The target was a DUF5675 domain-containing protein from Dyadobacter, and the starting design was a 93-residue helical minibinder. All structures and binding effects described here came from computation rather than measurement.

Target sequence: MEIKSKRILKGANSTLSRLRVNDKFFGYVLEDTDRGLIQGMPLAEIQRIKVPARTAIPTGRYRVDITWSNRFKRKMIILIGVPGFSGIRSHSGNTHQNTDGCLLTGFKSGTENGEFMVGDSRLASEALHKAVLAALTAGEEVWWTITQDYQ

Starting design: MPNPASEFADPETRKKLEYVEKLNEEYHKNDVKKYNLKKEGDPKAEKVKKIVEKLLNKQLKILEKLEKKEKNPKVKKYIQSFIKFIKKAKKKQ

The predicted pose of the binder on its target:
Amino acid sequence: MEIKSKRILKGANSTLSRLRVNDKFFGYVLEDTDRGLIQGMPLAEIQRIKVPARTAIPTGRYRVDITWSNRFKRKMIILIGVPGFSGIRSHSGNTHQNTDGCLLTGFKSGTENGEFMVGDSRLASEALHKAVLAALTAGEEVWWTITQDYQ
Amino acid sequence: MPNPASEFADPETRKKLEYVEKLNEEYHKNDVKKYNLKKEGDPKAEKVKKIVEKLLNKQLKILEKLEKKEKNPKVKKYIQSFIKFIKKAKKKQ
């Protein structure tokens, strides 16, 4: 299973991506500020650049799992081995104030107070969770690739 | 449930909905630009407001045509929700 988010719009505190799942348009992803991090970047450089809880994770390719979250008290999508970051999950939320470095999904995109946002986030998050769970249960690997193309 | 447009729309409708999504992305870009220009007191905000209005109207025209033709209830509800979102955005202009 291939989850692909392409960052298309860069805001001061928010980053909006177009989300595709197995080459089909799924919706959008909202992240924190894109500070130019990449997966191959030295860890020390990532730590120097990042602002805790306010930085979009490095572009790259990440293995996806579903694990228990003590914070949210449920099983949730997680990206494995994100350099310089721990506990990076995909879940519901509408604005960059809800991100804390995570990936917020929505079937709709929007704007509010000069920042990007997502809508239908609970529905989109539930749909993605079910699709990932089904793939993992069938013995498939799940990967999430993050790229950028700010035209 | 998967995204209804991607899973249930016929290829022609899906292609038109993808085009509308691209117009919507351009609307977001210009809406943020308009907000920042207005906050700075820059008169260019008025030119960008006209671009935003044009983008919203173009999306609405396409969506209303698709909604009338659409027979699949899940795809029709997706289109109707999108129309509602665009109409709300036009009121805030």

The binder lay across the target's strands, mainly through its second helix. There, Glu21 and Glu25 hydrogen-bonded to target Tyr28, while Asn24, His28, Asp31, Val32 and Tyr35 followed the target from Ser109 to Phe116. Near the binder's N-terminus, Asn3 and Ser6 hydrogen-bonded to the target backbone, and Glu7 formed a salt bridge with target Lys24. This design was the first lead, and each variant was made from the current lead and compared with it.

When arginine was introduced in place of both Glu7 and Glu18, with isoleucine in place of Tyr35, the predicted complex was far weaker. Arg7 lost the salt bridge to target Lys24, and Ile35 kept target Gly114 but not Asn113. Arg18 gained packing against target Phe25, evidently too little to compensate.

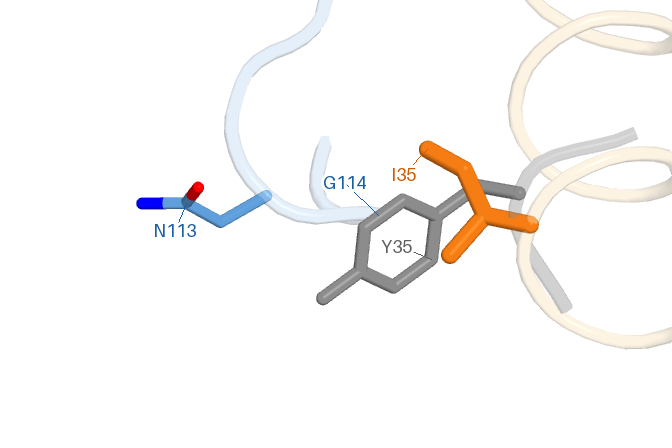
Isoleucine in place of Tyr35 near target Asn113 and Gly114, with the old side chain gray, the new one orange and target residues blue. Here and below, any dashes link polar atoms that lie close in one sampled model; the text follows the consensus of the predictions, so the two can differ.

Tyrosine in place of Glu21, serine in place of Asn24 and valine in place of Ile86 together helped predicted binding. Tyr21 lay against target Phe25, giving up glutamate's contact with target Tyr28. Ser24 lost the hydrogen bond to target Ser109, and position 86 stayed out of the interface. Binder Glu18 also gained a salt bridge with target Arg20. An aromatic ring plausibly suited Phe25, though no edit could be credited alone. This variant became the current lead.

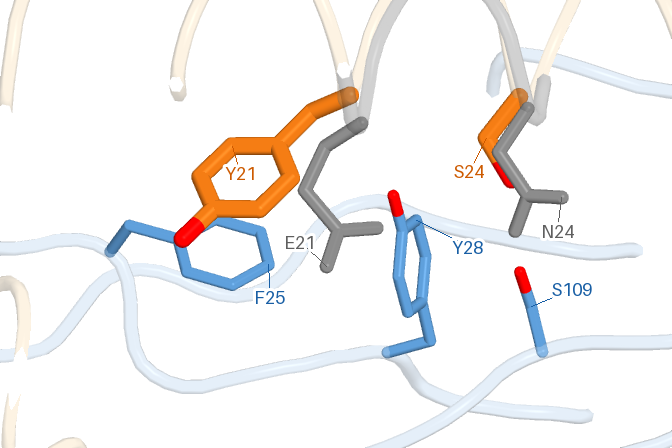
Tyrosine in place of Glu21 and serine in place of Asn24, with target Phe25, Tyr28 and Ser109.

Applied to the current lead, tryptophan in place of Tyr35 was about neutral for computed binding. Either ring rested on target Asn113 and Gly114. Glycine leaves the backbone exposed, which may suit a flat side chain, but the larger ring found no new partner. The lead kept its tyrosine.

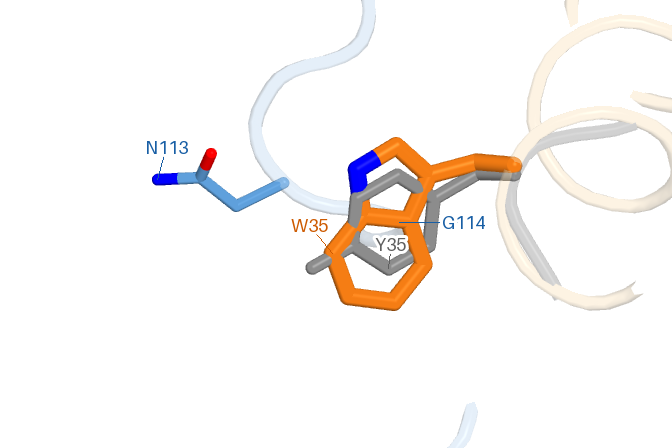
Tryptophan in place of Tyr35, beside target Asn113 and Gly114.

Carrying valine in place of Glu25, tyrosine in place of His28 and valine in place of Tyr35, the binder formed a far weaker predicted interaction and could not be placed reliably. In the lead, Glu25 paired with target Arg18, while His28 hydrogen-bonded to target Ser109 and nestled against Gly110, Thr111 and Phe116. Valine cannot make such a salt bridge, and tyrosine may have been too bulky for histidine's niche.

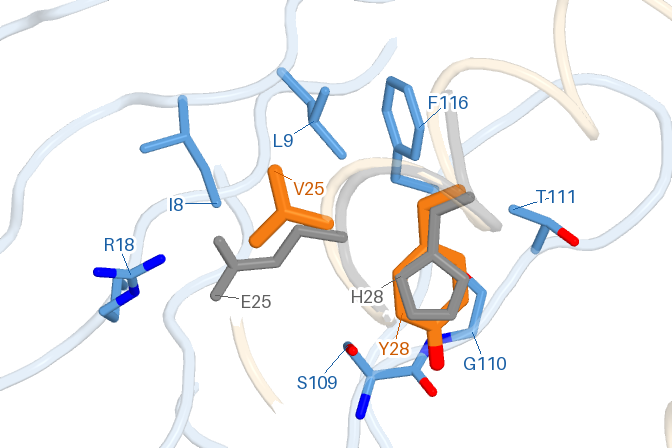
Tyrosine in place of His28 and valine in place of Glu25, laid onto the earlier design's pose near target Arg18, Ser109 and Phe116.

In silico, lysine in place of Tyr35 lowered affinity. It only grazed target Thr111 and no longer covered Asn113 or Gly114. Set beside the tryptophan result, this suggested that the target loop preferred a broad ring to a flexible, charged chain.

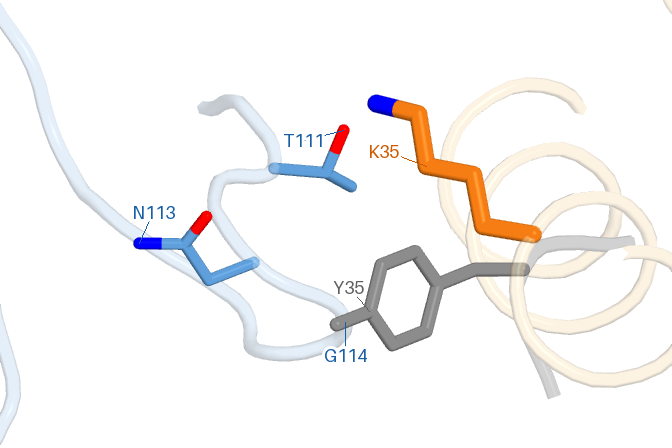
Lysine in place of Tyr35, with target Thr111, Asn113 and Gly114.

A variant with histidine in place of Tyr21, tyrosine in place of Val32 and glutamate in place of Tyr78 was predicted to be a much worse binder. His21 gained hydrogen bonding to target Tyr28, and Tyr32 reached target Gly11 and Ala12 but left Thr111. Glu78 paired with target Lys108, yet sat near the like charge of Asp120, and binder Glu7 lost its salt bridge. Repulsion or crowding may have outweighed the new contacts.

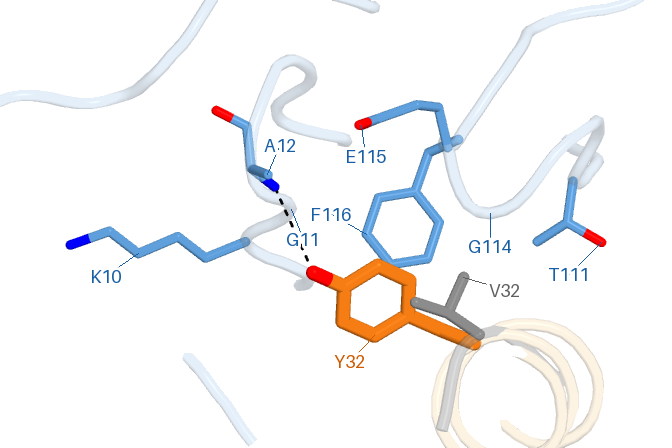
Tyrosine in place of Val32, among target Gly11, Ala12, Thr111, Gly114 and Phe116.

With isoleucine in place of Ser6, aspartate in place of Glu7 and valine in place of Tyr21, the modelled complex was weaker. Ile6 had no hydroxyl to offer the backbone of target Phe25, the shorter Asp7 did not hold target Lys24, and Val21 only brushed Phe25. Binder Glu18 lost its salt bridge as well.

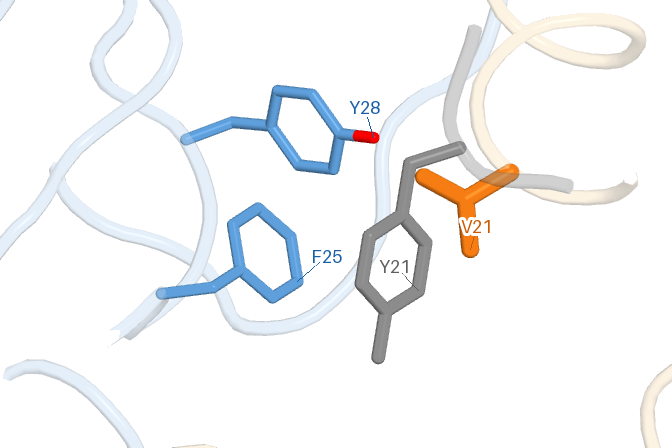
Valine in place of Tyr21, with target Phe25 and Tyr28.

Serine in place of Asp31, leucine in place of Val32 and lysine in place of Phe85 badly hurt predicted binding, leaving no trustworthy pose. Asp31 had hydrogen-bonded to target Thr111, and Val32 had fitted against Gly114 and Phe116. Phe85 had leaned on target Lys108, where another lysine might be repelled. Any of these edits could have been responsible.

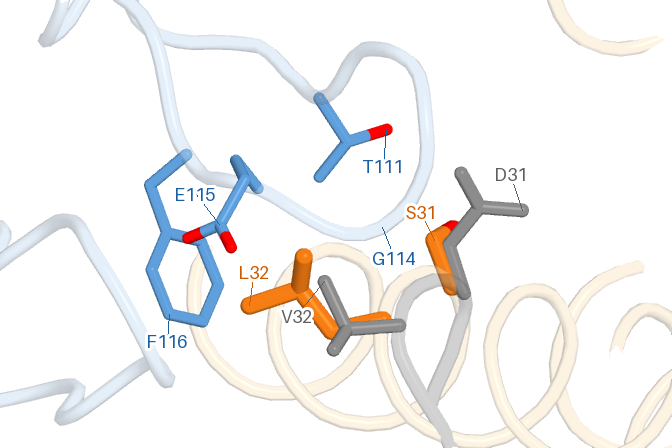
Leucine in place of Val32 and serine in place of Asp31, laid onto the earlier design's pose near target Thr111, Gly114 and Phe116.

Applied to the current lead, isoleucine in place of Glu7, leucine in place of Tyr21 and proline in place of Lys22 disfavored computed binding. Leu21 still met target Phe25, but the pose moved, and both the salt bridge at position 7 and binder Ser6's hydrogen bond disappeared. Proline lacks the backbone hydrogen that a helix needs, so it may have distorted the main binding helix.

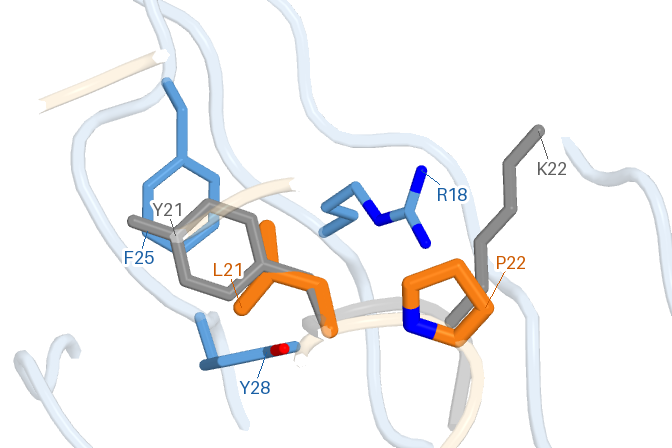
Leucine in place of Tyr21 and proline in place of Lys22, with target Arg18, Phe25 and Tyr28.

Carrying arginine in place of Glu18, alanine in place of Lys22 and leucine in place of Phe85, the binder had a much weaker predicted interaction, with no dependable placement. The charge reversal at position 18 turned a partner of target Arg20 into a likely source of repulsion. Leucine removed the ring beside target Lys108, whereas Lys22 had had little contact to lose.

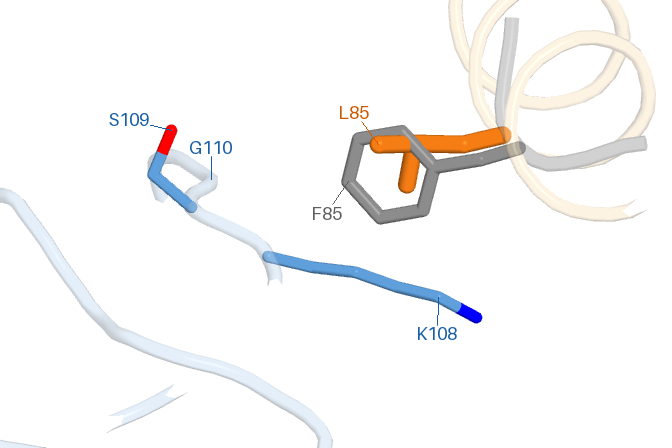
Leucine in place of Phe85, near target Lys108, Ser109 and Gly110.

In silico, glutamine in place of Glu18, tryptophan in place of Tyr21 and tyrosine in place of Phe85 left affinity about unchanged. Gln18 dropped the salt bridge to target Arg20, Trp21 kept target Phe25, and Tyr85 traded target Lys108 for light contact with Ser109 through Thr111. The salt bridge thus seemed dispensable in this combination. The lead stayed as it was.

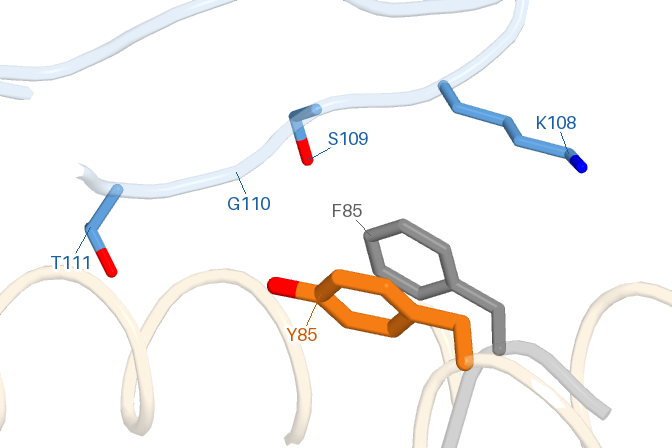
Tyrosine in place of Phe85, with target Lys108 through Thr111.

Serine in place of Phe82 was predicted to make a better binder. The phenylalanine, in the fourth helix, had made no lasting target contact, and the serine only skimmed target Lys108. Elsewhere, binder Tyr78 settled against Lys108, Ser81 hydrogen-bonded to target Asp120, and Asn3 packed against target Phe107, although Val32 left target Thr111. Removing the bulky ring may have let the fourth helix sit closer. This variant became the current lead.

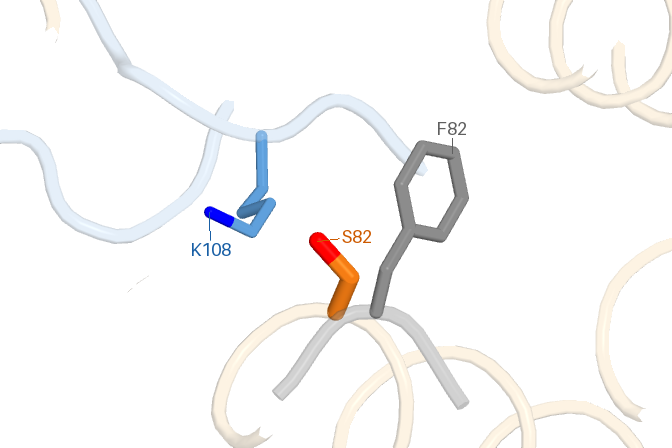
Serine in place of Phe82, beside target Lys108.

When histidine was introduced in place of Asp31, the predicted complex was far weaker. Histidine preserved both the hydrogen bond and the packing with target Thr111, and the only contact lost was between binder Phe85 and target Asp120. The contacts did not explain so large a drop.

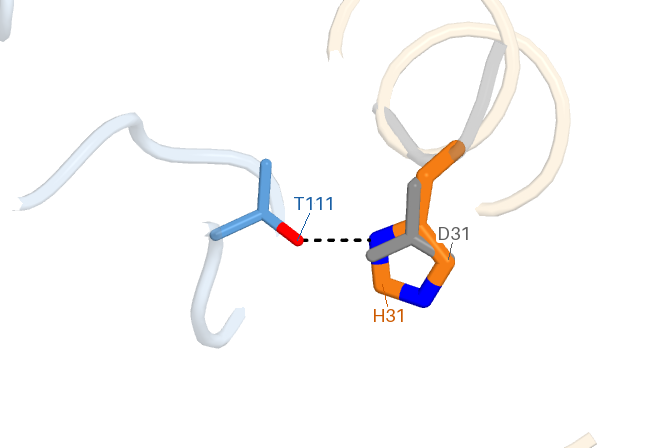
Histidine in place of Asp31, beside target Thr111.

Glutamine in place of Asp31 hurt predicted binding. It lost the hydrogen bond to target Thr111, while binder Asn3 slipped off target Phe26 and Phe107, and Tyr78 left target Lys108. Since histidine had also done poorly, aspartate's short reach or negative charge probably mattered beyond hydrogen bonding alone.

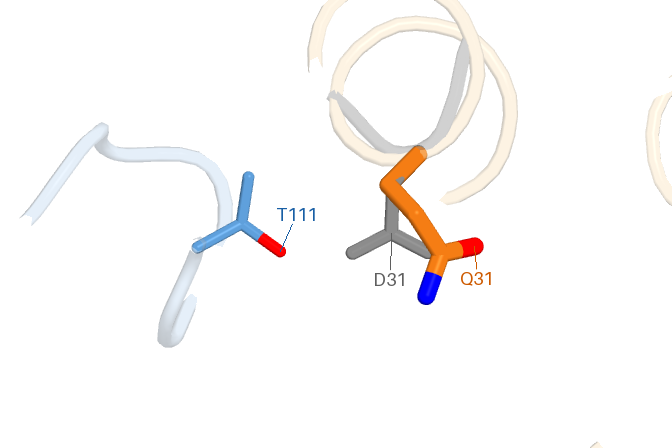
Glutamine in place of Asp31, beside target Thr111.

Applied to the current lead, arginine in place of Pro2, alanine in place of Glu7 and phenylalanine in place of Tyr27 disfavored modelled binding. Pro2 had rested on target Phe26, whereas Arg2 brought a positive charge near target Lys24 just as Ala7 removed that lysine's acidic partner. Position 27 remained marginal, so the N-terminal edits were the likelier cause.

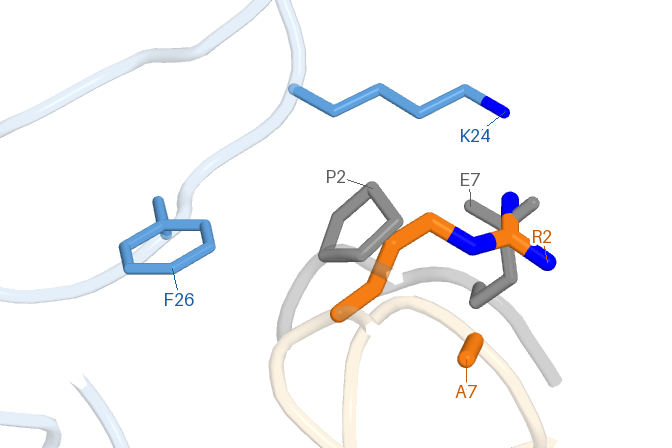
Arginine in place of Pro2 and alanine in place of Glu7, with target Lys24 and Phe26.

Carrying phenylalanine in place of Met1, valine in place of Glu7 and arginine in place of Lys29, the binder roughly matched the current lead in predicted binding and was not carried forward. Position 1 stayed peripheral, and Arg29 kept target Leu9 but lost the hydrogen bond to the Gln151 backbone. Val7 gave up the salt bridge to target Lys24, which cautioned against blaming earlier setbacks on that loss alone.

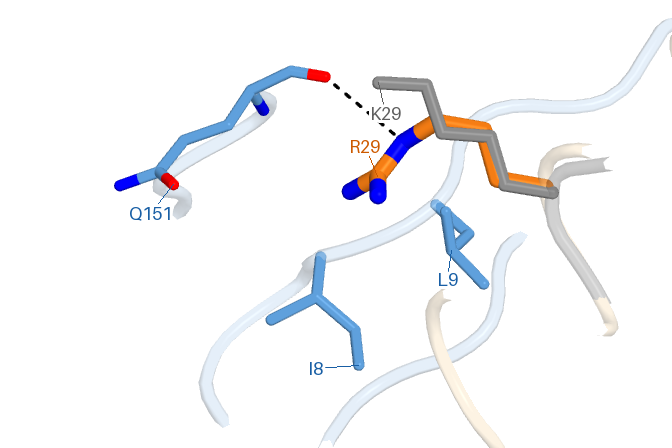
Arginine in place of Lys29, with target Ile8, Leu9 and Gln151.

In silico, phenylalanine in place of Asn3, leucine in place of Tyr21 and glutamate in place of Tyr35 lowered affinity. Phe3 found packing on target Val21 and Lys24 but could not reproduce asparagine's hydrogen bond to the Phe26 backbone. Leu21 met target Phe25 and Tyr28, while Glu35 lost target Asn113. Binder Ser6 and Ser81 also lost their hydrogen bonds, so the added packing apparently failed to repay the polar losses.

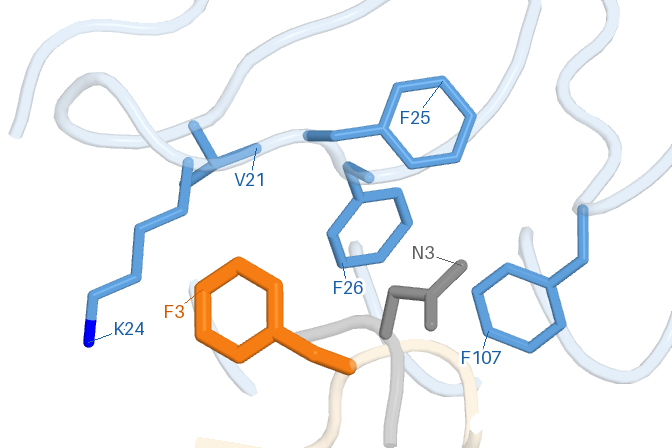
Phenylalanine in place of Asn3, with target Val21, Lys24, Phe25, Phe26 and Phe107.

Alanine in place of Glu25 was predicted to make a worse binder. Glutamate had paired with target Arg18, hydrogen-bonded to Tyr28 and packed against Ile8. Alanine's methyl group could supply neither the charge nor the reach, and a new hydrogen bond from binder Glu26 to target Gln151 apparently did not make up for them.

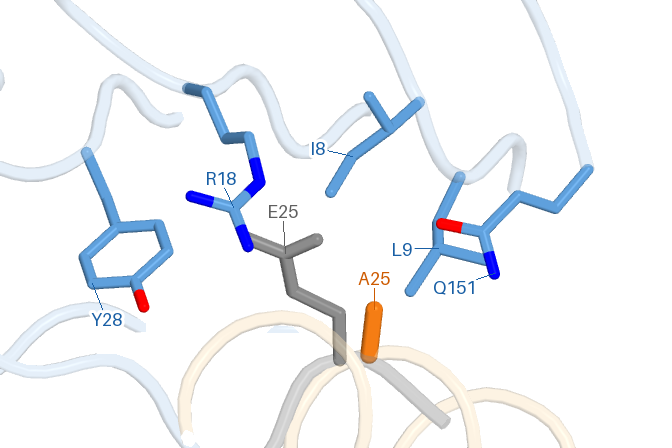
Alanine in place of Glu25, with target Ile8, Leu9, Arg18, Tyr28 and Gln151.

The best design overall, predicted to bind better than the start, carried tyrosine in place of Glu21, serine in place of both Asn24 and Phe82, and valine in place of Ile86.

Final design: MPNPASEFADPETRKKLEYVYKLSEEYHKNDVKKYNLKKEGDPKAEKVKKIVEKLLNKQLKILEKLEKKEKNPKVKKYIQSSIKFVKKAKKKQ

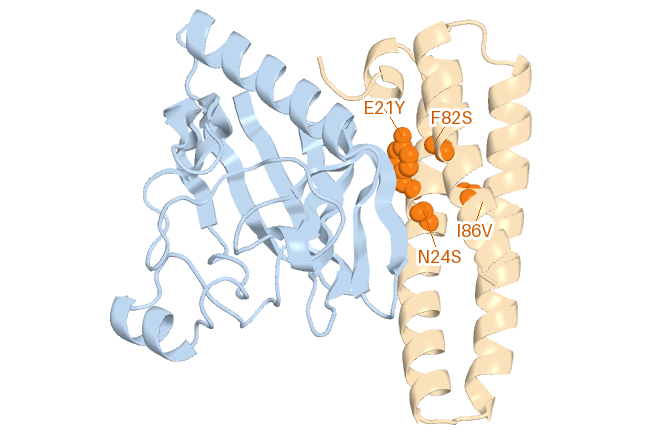
The whole final complex, with the target pale blue, the binder pale orange and the side chains that differ from the start as orange spheres.

For this target, the predictions favored an interface built on the binder's second helix, with Glu25 facing target Arg18 and Tyr28, Asp31 at target Thr111, and an aromatic ring at position 35 over target Asn113 and Gly114. They also favored a small serine at position 82, with neighboring Tyr78, Ser81 and Phe85 meeting target Lys108 and Asp120.

Evidence from combined edits was less certain. It favored a large aromatic at position 21 against target Phe25, compact His28 and Val32 by target Phe116, and polar Asn3 and Ser6 along the target backbone. The salt bridges from Glu7 and Glu18 looked negotiable. The predictions argued against positive charges facing target Arg20, Lys24 or Lys108, proline within the second helix, and removal of the acids at positions 25 and 31.